# Mutating an antibody Fv against a Streptomyces amidase

The target is N-acetylmuramoyl-L-alanine amidase from Streptomyces, possibly a single domain of it: MVSLSNLRPGASNDDVRTVQQALIDQGHAIPSGPTGFFGEQTRTAYREEQLALGYAETEPDGIPGYASLSALGATGTT

The starting Fv, numbered sequentially along each chain, is: VH: EVQLVESGGGLVQPGGSLRLSCAASGYTFSKYEIHWVRQAPGKGLEWIGGIFIRFGSTIFSPKFKGRFTISADTSKNTAYLQMNSLRAEDTAVYYCARGSKLGILDYWGQGTLVTVSS VL: DIQMTQSPSSLSASVGDRVTITCRASSSVSSNLLHWYQQKPGKAPKLLIYSASTLQSGVPSRFSGSRSGTDFTLTISSLQPEDFATYYCQQFNRDTTFGQGTKVEIK

Every structure here, and every gain, loss or lack of change, is estimated by computation rather than measured.

Step 1. Q: Heavy-chain Y32 lies against target G76 and T77 and hydrogen-bonds to the T77 backbone, while light-chain Y50 rests on target T78. What comes of Y to L at heavy-chain position 32 with Y to V at light-chain position 50? A: The pair is predicted to be very harmful, and no reliable pose emerges. The target's C-terminal tail may need broad rings to lie against, though either mutation could be responsible.

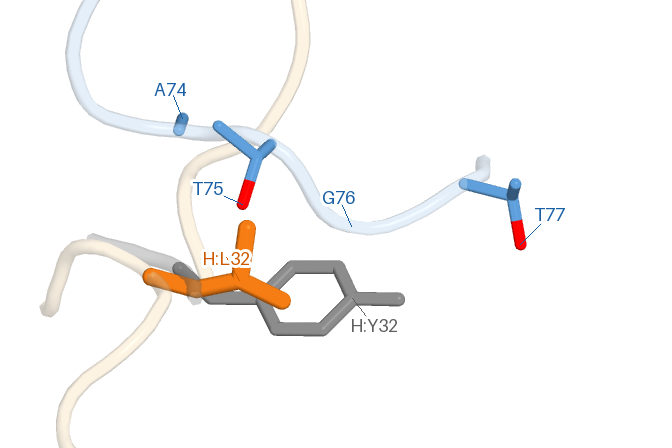
Heavy-chain Y to L at position 32 near target A74 to T77, overlaid on the parent's pose, with the old side chain gray, the new one orange and target residues blue. In every panel, a dashed line is a polar contact in that particular model; a bond that most other predictions lack is treated as absent in the text.

Step 2. Q: Light-chain N32 hydrogen-bonds to the backbone of target L53. What if it goes from N to R, while the tail contact at heavy-chain position 32 goes from Y to F? A: This is predicted to be strongly harmful, and the complex cannot be placed with confidence. Phenylalanine lacks the hydroxyl and arginine is much longer than asparagine, so both backbone bonds may be at risk.

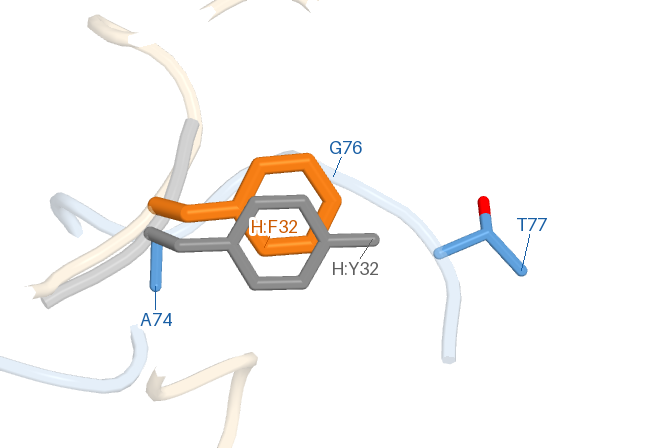
Heavy-chain Y to F at position 32, with target A74, G76 and T77.

Step 3. Q: Heavy-chain K101 touches target A71. Light-chain N32 bonds to target L53, light-chain L33 meets target A67, and light-chain F92 covers target A67 and S70. How does K to W at heavy-chain position 101 fare alongside light-chain N to I at 32, L to F at 33 and F to V at 92? A: The set is predicted to be very harmful, leaving no trustworthy pose. Larger rings could crowd the target's helix, but no single cause can be identified.

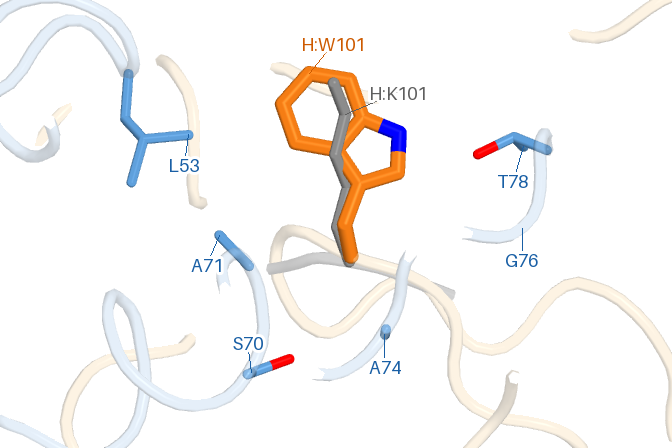
Heavy-chain K to W at position 101, overlaid on the parent's pose near target L53, S70 and A71.

Step 4. Q: Heavy-chain F52 sits on target Y66, L69 and S70. Heavy-chain R54 touches target A22 and G73, forms a salt bridge with D25 and bonds to the L72 backbone. What follows from heavy-chain F to L at position 52 and R to Y at 54, plus Y to F at 32 and K to S at 101, whose contacts are described above? A: Again the mutations are predicted to be highly harmful, and the binding mode is uncertain. Removing several polar groups and two positive charges at once may cost too much.

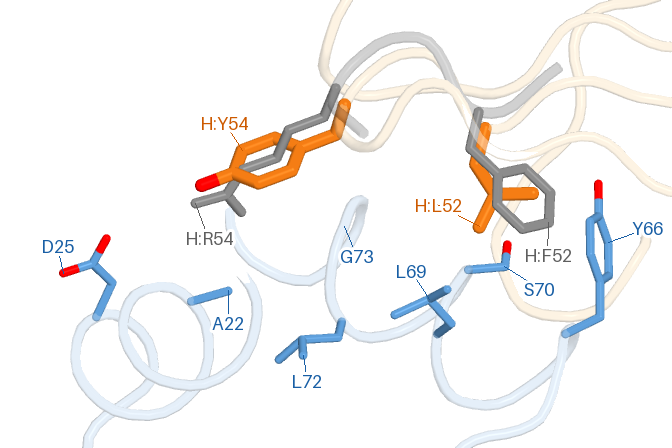
Heavy-chain R to Y at position 54 and F to L at 52, with target residues including D25, Y66 and S70.

Step 5. Q: Heavy-chain K31 touches target G76 and pairs backbone to backbone with T75 and G76, and heavy-chain S57 bonds to the target V2 backbone. Heavy-chain F52 and light-chain L33 lie on the target helix around A67 and S70. What about heavy-chain K to S at position 31, F to N at 52 and S to V at 57, with light-chain L to N at 33? A: The combination is predicted to be very helpful and becomes the parent sequence. Heavy-chain S31 keeps the backbone pairing. Heavy-chain N52 bonds to the target S70 backbone and touches S70 and G73, while heavy-chain V57 settles on target V2, Y66 and L69. Light-chain N33 has no lasting contact, and the backbone bonds to target L53 and L72 disappear. Valine plausibly takes over the hydrophobic patch while asparagine satisfies exposed backbone, but the credit belongs to the group.

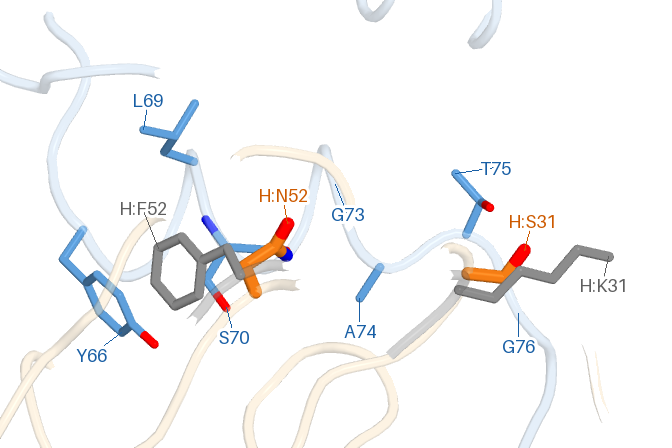
Heavy-chain K to S at position 31 and F to N at 52, with target residues including S70, G73, T75 and G76.

Step 6. Q: Heavy-chain E33 hydrogen-bonds to target S70. What does E to N at position 33 do alone? A: It is predicted to be helpful and joins the parent sequence. Heavy-chain N33 bonds to the target S70 backbone, and heavy-chain N52 adds a bond to the target G73 backbone. Heavy-chain K101 gains a salt bridge with target E49 and contact with L53, although heavy-chain R54 loses its bridge to target D25. A neutral amide probably suits this spot because it can donate to a backbone carbonyl, which glutamate ordinarily cannot.

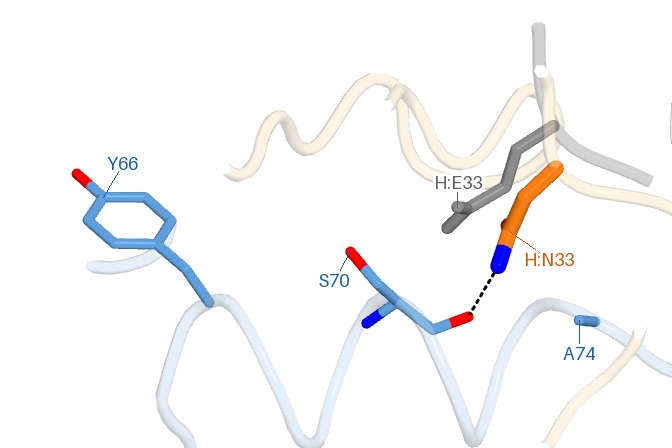
Heavy-chain E to N at position 33, with target Y66, S70 and A74.

Step 7. Q: Heavy-chain S100 hydrogen-bonds to target T78. How does S to W at position 100 turn out? A: The mutation is predicted to be very harmful. The tryptophan reaches target T77 and T78 and bonds to the G76 backbone, and the bridge to target D25 returns. However, heavy-chain K101 loses target E49, and the light chain loses contacts with target G54 and Y55. The bulky ring seems to shift the interface, gaining at the tail while losing elsewhere.

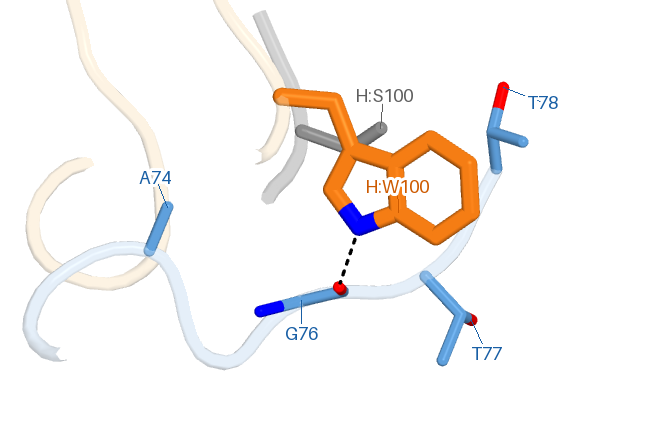
Heavy-chain S to W at position 100, with target A74, G76, T77 and T78.

Step 8. Q: Heavy-chain R54 touches target A22 and G73, heavy-chain G56 grazes target M1, and heavy-chain V57 covers target Y66 and L69. Light-chain R94 lies on target Y55 and forms a salt bridge with E59. What results from heavy-chain R to K at position 54, G to D at 56 and V to D at 57, with light-chain R to Y at 94? A: These are predicted to be severely harmful, with no dependable pose. Placing a carboxylate on a hydrophobic patch and removing a salt bridge are both plausible causes.

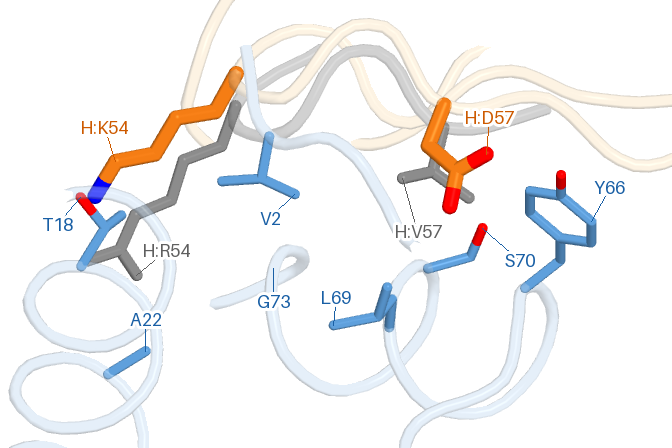
Heavy-chain V to D at position 57 and R to K at 54, overlaid on the parent's pose near target A22, Y66 and L69.

Step 9. Q: Heavy-chain R98 brushes target T77, and heavy-chain D106 brushes target T77 and T78. What if heavy-chain R to D at position 98 and D to K at 106 accompany changes to two contacts from step 8, heavy-chain V to P at 57 and light-chain R to L at 94? A: The result is predicted to be very harmful, and the model finds no convincing placement. Proline may distort CDR-H2, and the charge reversals may unsettle the base of CDR-H3.

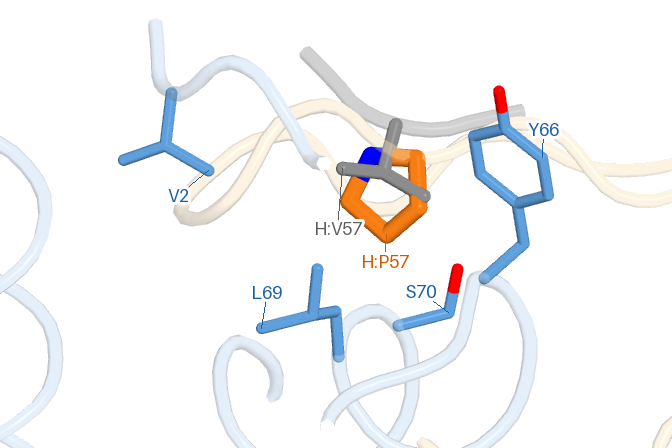
Heavy-chain V to P at position 57, overlaid on the parent's pose near target V2, Y66, L69 and S70.

Step 10. Q: Heavy-chain Y32 bonds to the target T77 backbone, heavy-chain N52 to the target S70 and G73 backbones, and light-chain R94 to target E59. Heavy-chain V57 covers target Y66 and L69. How do heavy-chain Y to F at position 32, N to S at 52 and V to L at 57 fare with light-chain R to K at 94? A: Together they are predicted to be harmful. Heavy-chain F32 and L57 preserve the packing, but the bonds from positions 32 and 52 vanish, and light-chain K94 only skims target A67. The missing polar contacts likely explain the decline.

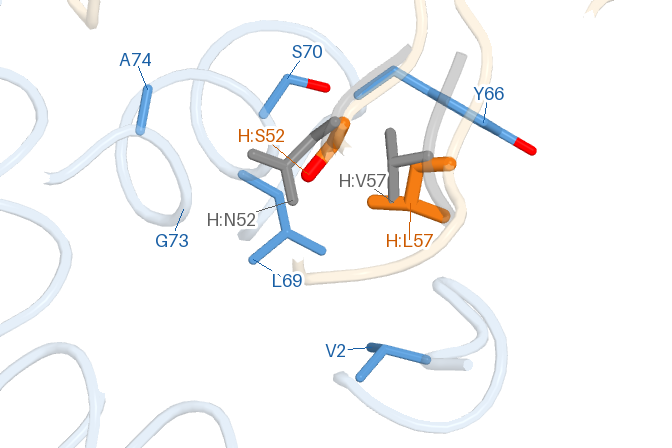
Heavy-chain V to L at position 57 and N to S at 52, with target residues including Y66, L69, S70 and G73.

Step 11. Q: Heavy-chain F55 nestles among target V2, T18, L69, L72 and G73 and pairs with the V2 backbone. Light-chain S31 is just within reach of target G54. What is the effect of F to I at heavy-chain position 55 with S to G at light-chain position 31? A: This pair is predicted to be strongly harmful. Heavy-chain I55 retains only target T18, and its neighbours rearrange, while light-chain G31 remains peripheral. Isoleucine probably cannot fill the pocket as the ring does.

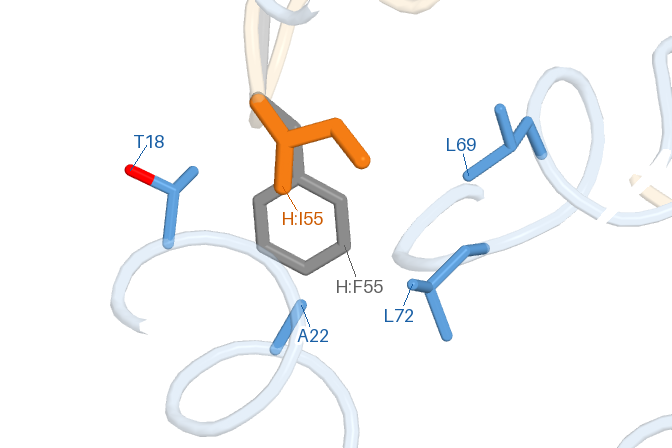
Heavy-chain F to I at position 55, with the parent overlaid on the new pose near target T18, A22, L69 and L72.

Step 12. Q: With heavy-chain F55 in that same pocket, what does F to T at position 55 do alone? A: It is predicted to be very harmful, and no credible pose remains. Threonine is smaller and more polar, so this isolated mutation supports the idea that the pocket needs a large hydrophobic side chain.

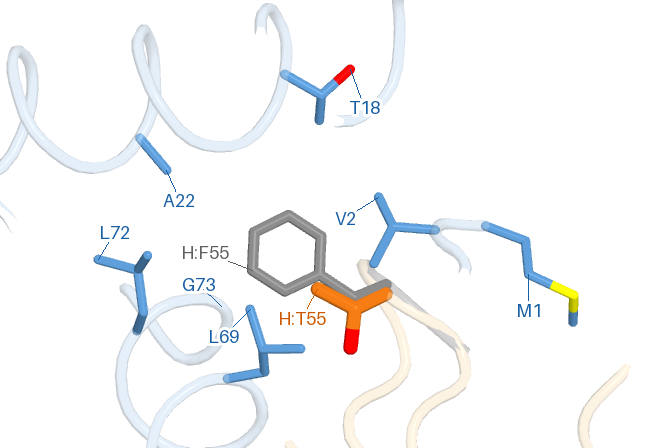
Heavy-chain F to T at position 55, overlaid on the parent's pose near target V2, T18, L69 and L72.

Step 13. Q: Heavy-chain L102 touches target L53, and light-chain Y50 rests on target T78. What comes of L to V at heavy-chain position 102 with Y to W at light-chain position 50? A: The pair is predicted to be helpful and enters the parent sequence. Heavy-chain V102 makes no steady contact, while light-chain W50 stays on target T78, now joined by heavy-chain I104. Light-chain S27 bonds to target E57 and light-chain N93 meets target Y55, although bonds to target T78 and G54 are lost. A wider ring may support the tail better, or the shorter valine may let the chains resettle.

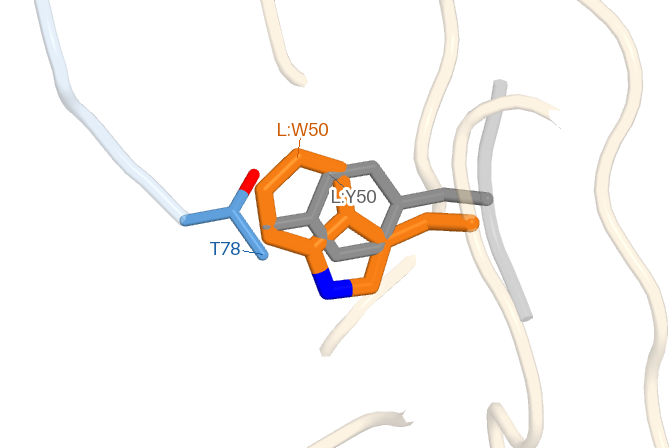
Light-chain Y to W at position 50, with target T78.

Step 14. Q: Heavy-chain S31 pairs with the backbone of target T75 and G76, and light-chain F92 now only grazes target Y55. What about S to L at heavy-chain position 31 with F to L at light-chain position 92? A: The mutations are predicted to be harmless, bringing no real change, and the parent sequence stays. Heavy-chain L31 keeps the pairing, and light-chain L92 has no persistent contact. Backbone bonds probably explain why lysine, serine and leucine all fit at heavy-chain position 31.

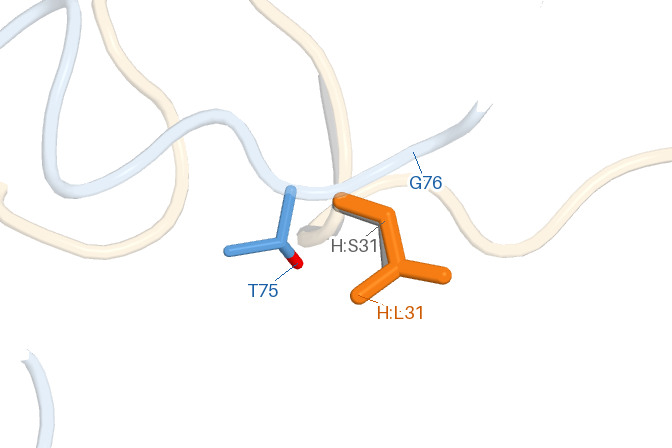
Heavy-chain S to L at position 31, with target T75 and G76.

Step 15. Q: Heavy-chain I59 lies on target Y66 and A67, and light-chain F92 skims target Y55. How does I to W at heavy-chain position 59 fare with F to Y at light-chain position 92? A: This is predicted to be harmful. Heavy-chain W59 extends to target S70, light-chain Y92 brushes target A67 and A71, and light-chain N33 bonds to the target L53 backbone. Meanwhile, light-chain S27 and N93 lose contacts with target Y55, A56 and E57. The added bulk may push the light chain off that loop.

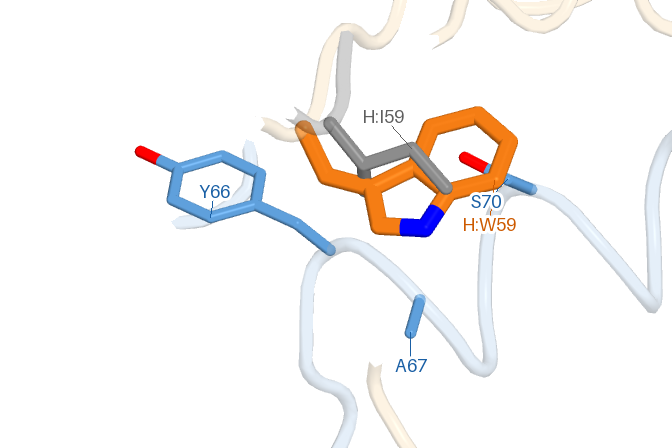
Heavy-chain I to W at position 59, with target Y66, A67 and S70.

The best design combines steps 5, 6 and 13, and is predicted to be far better than the start, with a confidently modelled interface: VH: EVQLVESGGGLVQPGGSLRLSCAASGYTFSSYNIHWVRQAPGKGLEWIGGINIRFGVTIFSPKFKGRFTISADTSKNTAYLQMNSLRAEDTAVYYCARGSKVGILDYWGQGTLVTVSS VL: DIQMTQSPSSLSASVGDRVTITCRASSSVSSNNLHWYQQKPGKAPKLLIWSASTLQSGVPSRFSGSRSGTDFTLTISSLQPEDFATYYCQQFNRDTTFGQGTKVEIK

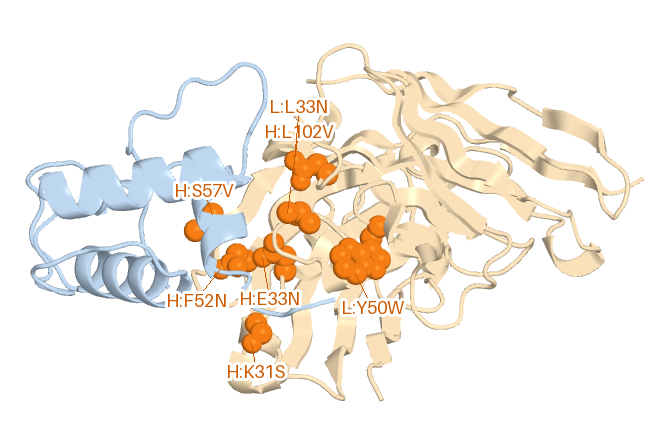
The final complex, with the target pale blue, the binder pale orange and side chains that differ from the start shown as orange spheres.

Against this target, the predictions favor a large hydrophobic ring at heavy-chain position 55, in the pocket around target V2, T18, L69 and L72. Beside it, they favor modest hydrophobic residues at heavy-chain 57 and 59 over target Y66, and asparagines at heavy-chain 33 and 52 for the target backbone at S70 and G73. The target's tail is met by the backbone of heavy-chain 31, tyrosine at heavy-chain 32 and an aromatic ring at light-chain 50. Heavy-chain K101 pairs with target E49, while light-chain S27, N93 and R94 supply polar contacts to the target loop from Y55 to T58.

The predictions most clearly disfavor shrinking heavy-chain F55 or placing tryptophan at heavy-chain 100. On weaker evidence from combined mutations, they also argue against charge or proline at heavy-chain 57, extra bulk at heavy-chain 59, and replacing heavy-chain Y32 or light-chain R94.